# Substitutions in an antibody Fv against RaiA

The target is the archaeal ribosome-associated translation inhibitor RaiA: MEEESRKLGGNIELSGFRDIDSSSMIVLKKIIGNHARRISELAKKMENLHIILKPIHQREKSEKYEVHAKVLDGGKVYASEAVDRNLFVAIDDVLKRVQREME

The starting Fv, with its heavy (H:) and light (L:) chains each numbered sequentially, is: VH: QITLKESGPTLVKPTQTLTLTCTVSGFSLTSYYVHWIRQPPGKALEWLGVITYNGRKYYNAAFMSRLTITKDNSKNQVVLTMNNMDPVDTATYYCARLSLDTYALDYWGQGTLVTVSS VL: DIQMTQSPSSLSASVGDRVTITCKASQDIKYLLAWYQQKPGKAPKLLIYDASYLQTGVPDRFSGSGYGTDFTFTISSLQPEDIATYFCQQSVEIPATFGQGTKLEIK

The two are predicted to dock like this:
Amino acid sequence: MEEESRKLGGNIELSGFRDIDSSSMIVLKKIIGNHARRISELAKKMENLHIILKPIHQREKSEKYEVHAKVLDGGKVYASEAVDRNLFVAIDDVLKRVQREME
Amino acid sequence: QITLKESGPTLVKPTQTLTLTCTVSGFSLTSYYVHWIRQPPGKALEWLGVITYNGRKYYNAAFMSRLTITKDNSKNQVVLTMNNMDPVDTATYYCARLSLDTYALDYWGQGTLVTVSS
Amino acid sequence: DIQMTQSPSSLSASVGDRVTITCKASQDIKYLLAWYQQKPGKAPKLLIYDASYLQTGVPDRFSGSGYGTDFTFTISSLQPEDIATYFCQQSVEIPATFGQGTKLEIK
């Protein structure tokens, strides 16, 4: 569990991304970094931004990525979720949503 | 592998100060939060406070005037101090680890019953 | 503080039965809810986090669902070793708050 998480610096953690290819990870890191700057500006006592790619447990009619985002800010968790067939879209969406929760 | 263990006195007189030590193993206090929770006999769990991986402390407002949580990362110890104990503070006291993956308390100590009576 | 109201407070069921416990939050907590099992004389054990995700090593007869304020915990087929008290907990903000518990017994 602990070994699935990956730190990107600036208190950013990723979980569940072990099987994502390196070229996709380069793009994801850029998307995440851009959002993390905005999230850091919204937070009061930011402690952690955690992005979780959820494992797929059941068969569905189409394959989709479910992603959660959590921002721990001074003892409060701001949380969001997004689902999309495109991982980059899901990540961008989940991070926009958690920002709206913090506003 | 991952363990937490509470230690300290099991009997305390009213007005005395309770000091409990949570000794952890299998993880680093620089990477995880440790919470203190108590459970009065036959009653619901009651959150007391937390110390974060970078040393910030947050307390339940109901106990804030009497609580202190500290830690020593090199000794793997988290210490709860609670002043001015009263018989209503009789409870089993737990330390527990917060997982940032789940934002839940994934490992708990066995707990220690603290009885406050004269 | 966010209040967690759990029902029923106690429940008696037969081995093999489907068991359902509910938890209601006093405000929107999205998916930020955990379920714990506590056997007599033991510490709580995490079963479910984020409303519906099983903790590692937890049998798949346990499940959870819900979003917002209303949450459900289910044991699909009750086993003798499932005798325990079950608690929900909101993981949104401090102070962490817990349901009062549901004591589950075998008929």

All structures and binding changes described here are computed predictions, not measurements.

1. How is the favourability of binding affected by H:L100P in CDR-H3? It is predicted to be essentially unaffected, so the parent sequence, the best design so far, stays. Leucine hydrogen-bonds to target H50 through its backbone, and proline keeps that bond, which may explain why the side chain matters little.

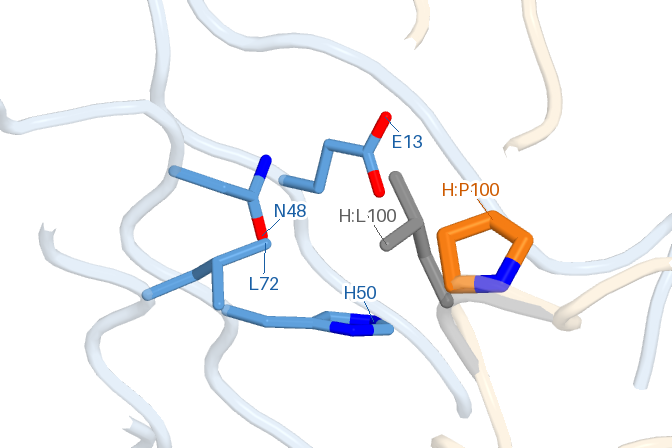
H:L100P near target N48 and H50, with the old side chain gray, the new one orange and target residues blue. Each close-up shows one of several predicted models, with close polar atoms joined by dashes; some don't hold up in repeat predictions, and the text doesn't count them.

2. Is the CDR-H2 mutant H:Y58I expected to bind less well than the parent sequence? Yes, weaker binding is predicted, and tyrosine stays. Tyrosine hydrogen-bonds to target E47 and lies against target G74, whereas isoleucine only grazes target G75. The shorter, branched side chain probably cannot cover this glycine loop as a flat ring does.

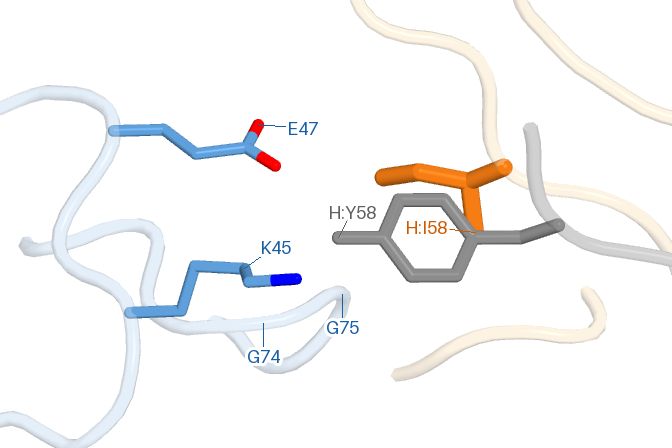
H:Y58I beside target E47, G74 and G75.

3. What do L:Y31R in CDR-L1 and L:D50K in CDR-L2 do to the interaction? They are predicted to loosen it greatly, and neither is kept. In the parent sequence, L:Y31 rests against target H68, K70, A79 and E81 and hydrogen-bonds to the backbone of target S80, while L:D50 forms a salt bridge with target K70. The mutant cannot be placed reliably on the target. Two new positive charges near that lysine plausibly repel it, though their effects cannot be separated.

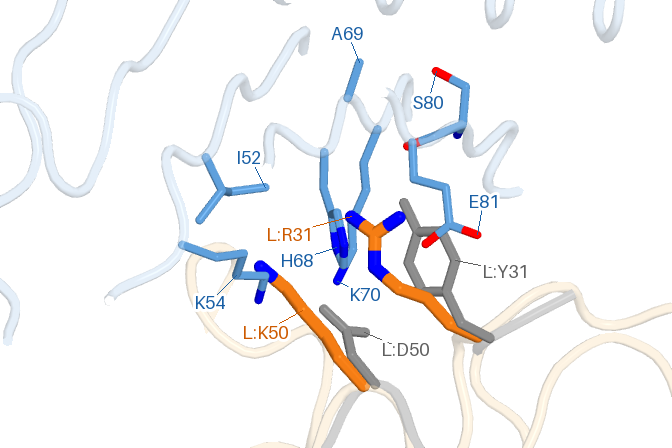
L:Y31R and L:D50K laid onto the parent sequence's pose, near target H68, K70 and E81.

4. How does binding respond to H:D101P with H:T102A in CDR-H3? It is computed to become more favourable, and this mutant becomes the parent sequence. Aspartate's hydrogen bonds to target S15 and H50 disappear, as does the backbone bond from H:L100 to target H50. Proline still sits against that histidine and gains a backbone hydrogen bond to target K70, which H:102 only brushes as either threonine or alanine. Proline may stiffen the loop in a useful shape, but the gain belongs to the pair.

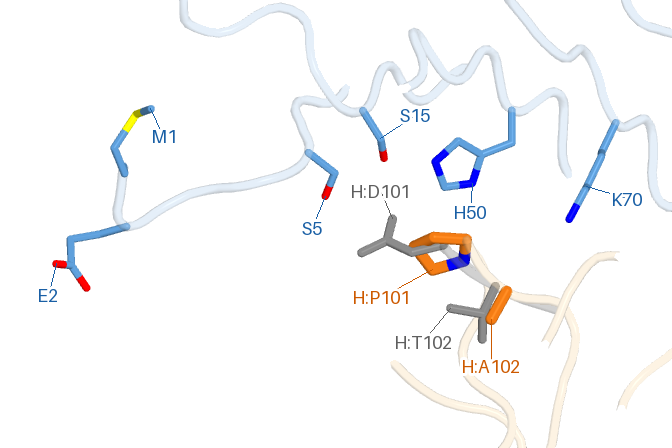
H:D101P and H:T102A with target S15, H50 and K70.

5. Should L:V92I in CDR-L3 be expected to weaken binding? No, comparable binding is expected, and valine stays. Both residues make a backbone-to-backbone hydrogen bond with target V77, which an extra methylene need not disturb. H:Y58 also settles against target E47, without evident benefit.

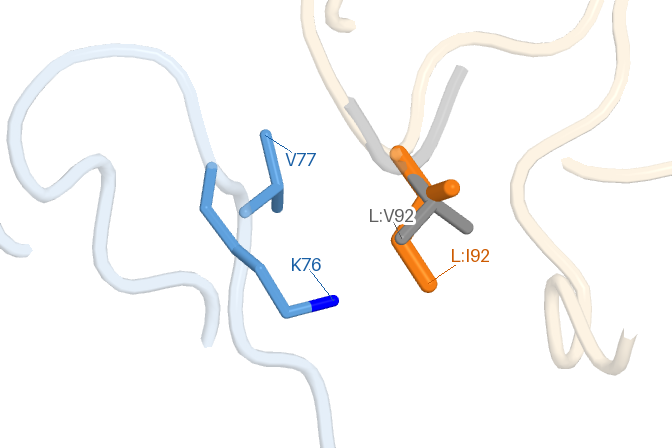
L:V92I next to target K76 and V77.

6. What happens to the interaction with L:L32E in CDR-L1 and L:V92F in CDR-L3? It is modelled as far looser, and both are dropped. L:L32 normally nestles against target K70, V77 and A79, and L:V92 bonds to the backbone of target V77. No dependable complex emerges for the mutant. Burying a glutamate on a largely nonpolar patch could be costly, or phenylalanine could crowd the backbone pairing.

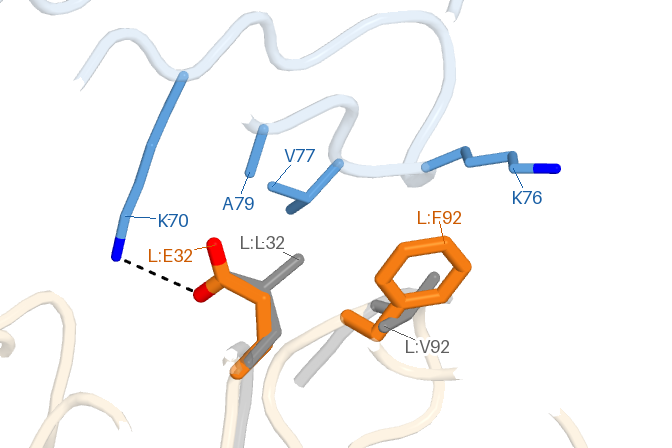
L:L32E and L:V92F with target K70, V77 and A79.

7. How is the favourability of binding affected by L:Y53W in CDR-L2? The prediction is about level, so tyrosine is retained. Both rings lie against target K54 and H68. Tryptophan also reaches target I52 and L53 but gives up the hydrogen bond to target E66. Elsewhere, gains include a hydrogen bond from L:D50 to target H68, while L:E93 loses its packing against target K76. These changes may roughly cancel.

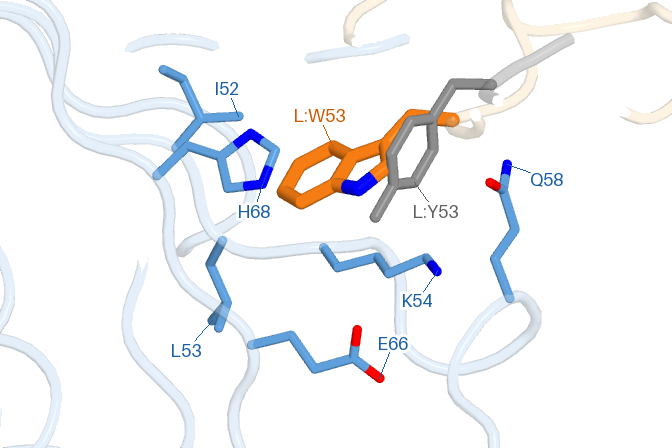
L:Y53W among target I52, K54, E66 and H68.

8. Is weaker binding expected from H:Y33N in CDR-H1 with H:A102Y in CDR-H3? No, similar binding is predicted, and the parent sequence stands. H:Y33 leans on target L72, whereas asparagine only skims target E47 and L72. Tyrosine at H:102 engages target K70 as faintly as alanine does. New hydrogen bonds from H:R56 to the backbone of target K45 and M46 may offset the lost packing.

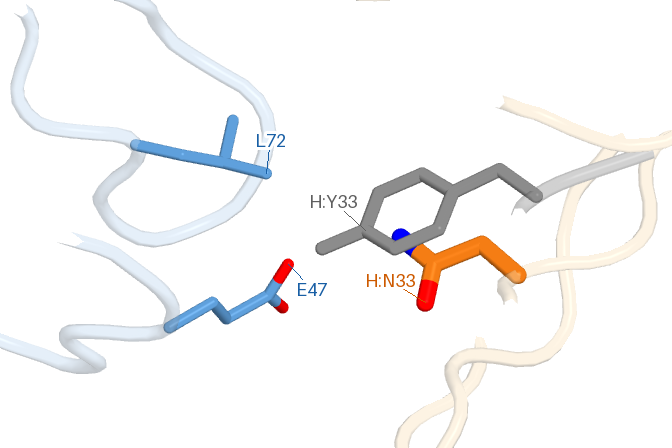
H:Y33N near target E47 and L72.

9. What does H:Y58W in CDR-H2 do to the interaction? Nothing notable is predicted, and tyrosine stays. Tryptophan loses the hydrogen bond to target E47 but still covers target G74. Since isoleucine loses both contacts and fares worse, aromatic packing seems more important here than the hydroxyl.

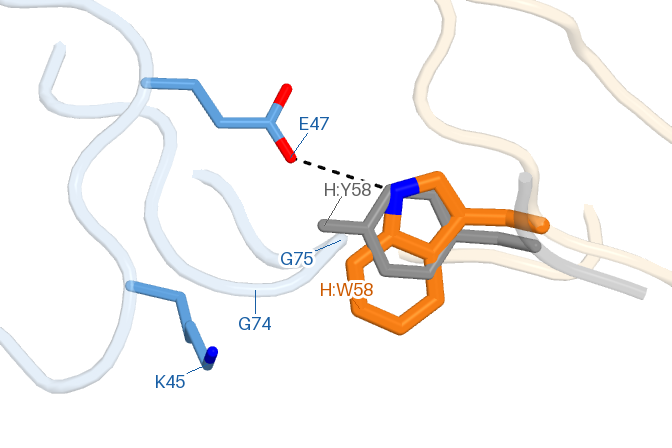
H:Y58W beside target E47, G74 and G75.

10. How is binding affected by H:N54S in CDR-H2 with L:I94A in CDR-L3? Its computed favourability hardly moves, and neither is carried forward. Asparagine and serine both make only marginal contact with target E47. Alanine gives up isoleucine's packing against target G75 but preserves the backbone hydrogen bond to it. H:Y58 now rests on that glycine, and H:R56 bonds to the backbone of target K45 and M46, possibly compensating.

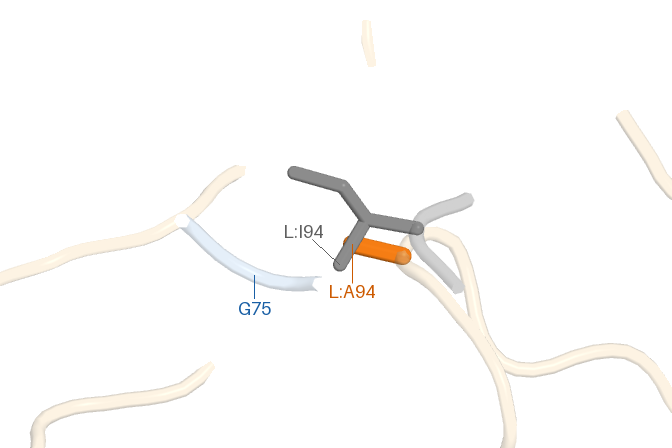
L:I94A next to target G75.

11. Is a mutant with L:K30F in CDR-L1 and L:E93Y in CDR-L3 expected to bind less well? Yes, much weaker binding is expected, and the pair is rejected. In the parent sequence, L:K30 lies against target A79 and forms a salt bridge with target E101, while L:E93 touches target K76. The mutant's placement is too uncertain to read contacts from. Bulky neutral rings remove two charges that complement the target, a likely cause, although neither substitution is tested alone.

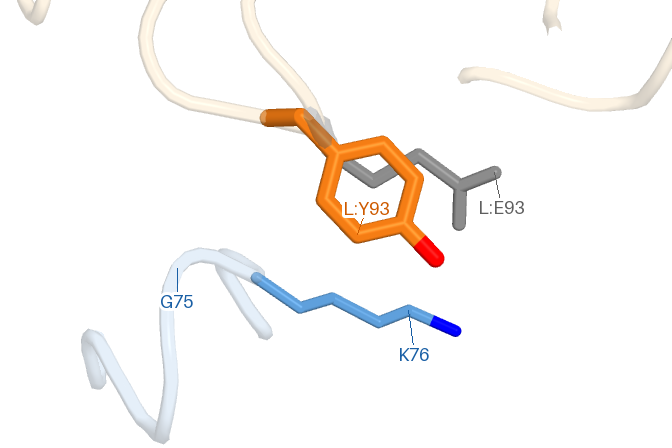
L:E93Y with target G75 and K76.

12. What do L:V92L and L:I94V in CDR-L3 do to the interaction? It is predicted to hold, and the parent sequence is unchanged. The backbone hydrogen bonds to target V77 and G75 persist, and valine still sits against that glycine, now joined by H:Y58. Main-chain pairing apparently tolerates modest changes among aliphatic side chains.

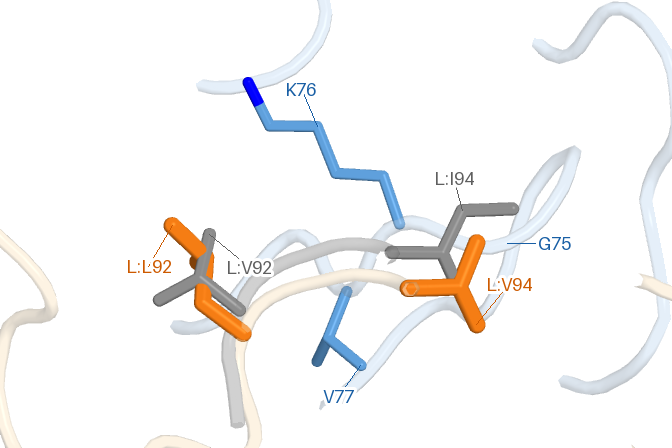
L:V92L and L:I94V along target G75, K76 and V77.

13. How does H:R56K in CDR-H2 affect the favourability of binding? It is modelled as about the same, so arginine remains. Arginine packs against target E47 and forms a salt bridge with it, whereas lysine scarcely reaches it. Either the bridge contributes little, or new packing between H:Y58 and target E47 makes up for it.

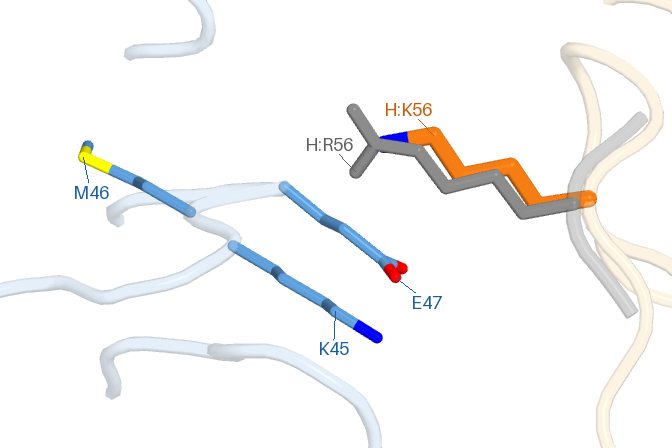
H:R56K near target K45, M46 and E47.

14. Would H:Y33F in CDR-H1 with L:S52K in CDR-L2 be expected to weaken binding? No, better binding is predicted, and both enter the parent sequence. Phenylalanine keeps tyrosine's contact with target L72, a nonpolar partner that needs no hydroxyl. Neither serine nor lysine at L:52 contacts the target consistently. Elsewhere, H:S31, H:Y53 and H:N54 gain hydrogen bonds to target K7, N48 and N11, respectively, while L:Y31 loses packing against target K70 and L:Y67 releases target E81. The local contacts do not explain the gain, which may reflect a shift toward the heavy chain caused by either substitution.

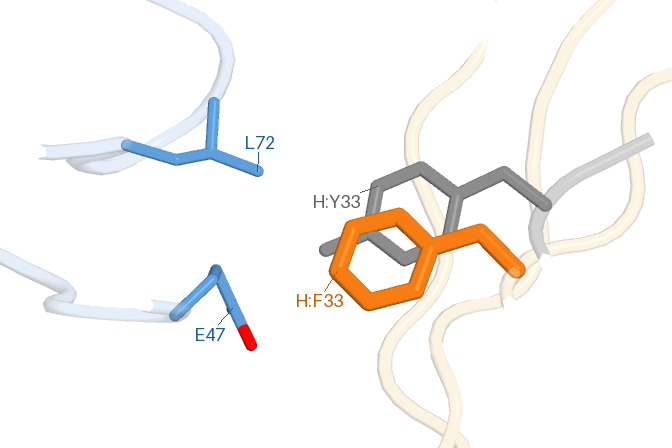
H:Y33F near target E47 and L72.

15. What does H:Y103M in CDR-H3 do to the interaction? It is predicted to tighten it, and methionine is kept. Both side chains lie against target L72 and V77, so no new partner accounts for the result. Flexible, nonpolar methionine may fit these branched residues more closely than a rigid ring does.

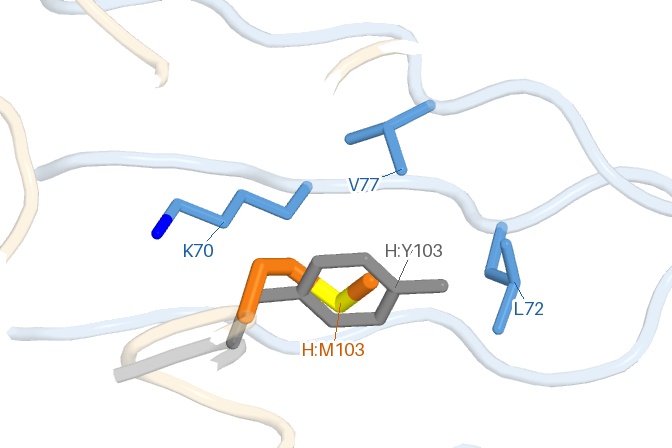
H:Y103M with target K70, L72 and V77.

The best design overall carries H:Y33F, H:D101P, H:T102A, H:Y103M and L:S52K, and is predicted to bind far better than the start, with a confidently modelled interface: VH: QITLKESGPTLVKPTQTLTLTCTVSGFSLTSYFVHWIRQPPGKALEWLGVITYNGRKYYNAAFMSRLTITKDNSKNQVVLTMNNMDPVDTATYYCARLSLPAMALDYWGQGTLVTVSS VL: DIQMTQSPSSLSASVGDRVTITCKASQDIKYLLAWYQQKPGKAPKLLIYDAKYLQTGVPDRFSGSGYGTDFTFTISSLQPEDIATYFCQQSVEIPATFGQGTKLEIK

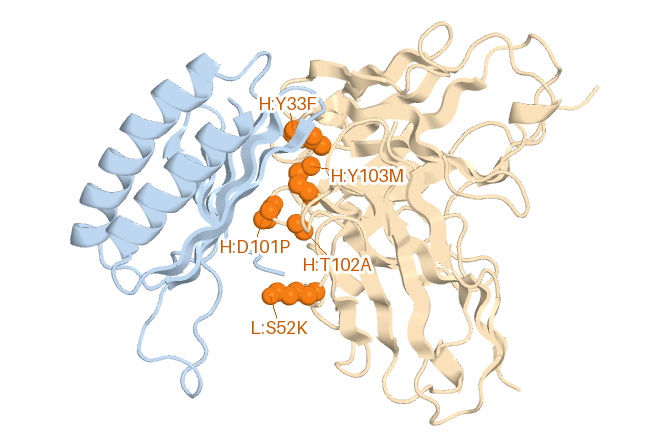
The whole final complex, with the target pale blue, the binder pale orange and side chains that differ from the start as orange spheres.

Against RaiA, the predictions favour nonpolar cover for target L72, V77 and A79: methionine at H:103, supported in the best design by H:F33 and L:L32. They favour an aromatic ring at H:58 over target G74, and H:P101 against target H50 when paired with H:A102. H:F33 is likewise tested only together with L:K52.

Around this core, they favour keeping L:K30 opposite target E101, L:D50 opposite target K70, and L:Y31 against target A79 and E81, though the evidence comes from double mutants. L:92 and L:94 pair with the target backbone and accept the aliphatic replacements tried, while H:56, H:100 and L:53 also allow some variation. The predictions disfavour replacing the H:58 ring with isoleucine, placing positive charges at both L:31 and L:50, combining an acid at L:32 with a bulky ring at L:92, and exchanging both L:K30 and L:E93 for aromatics.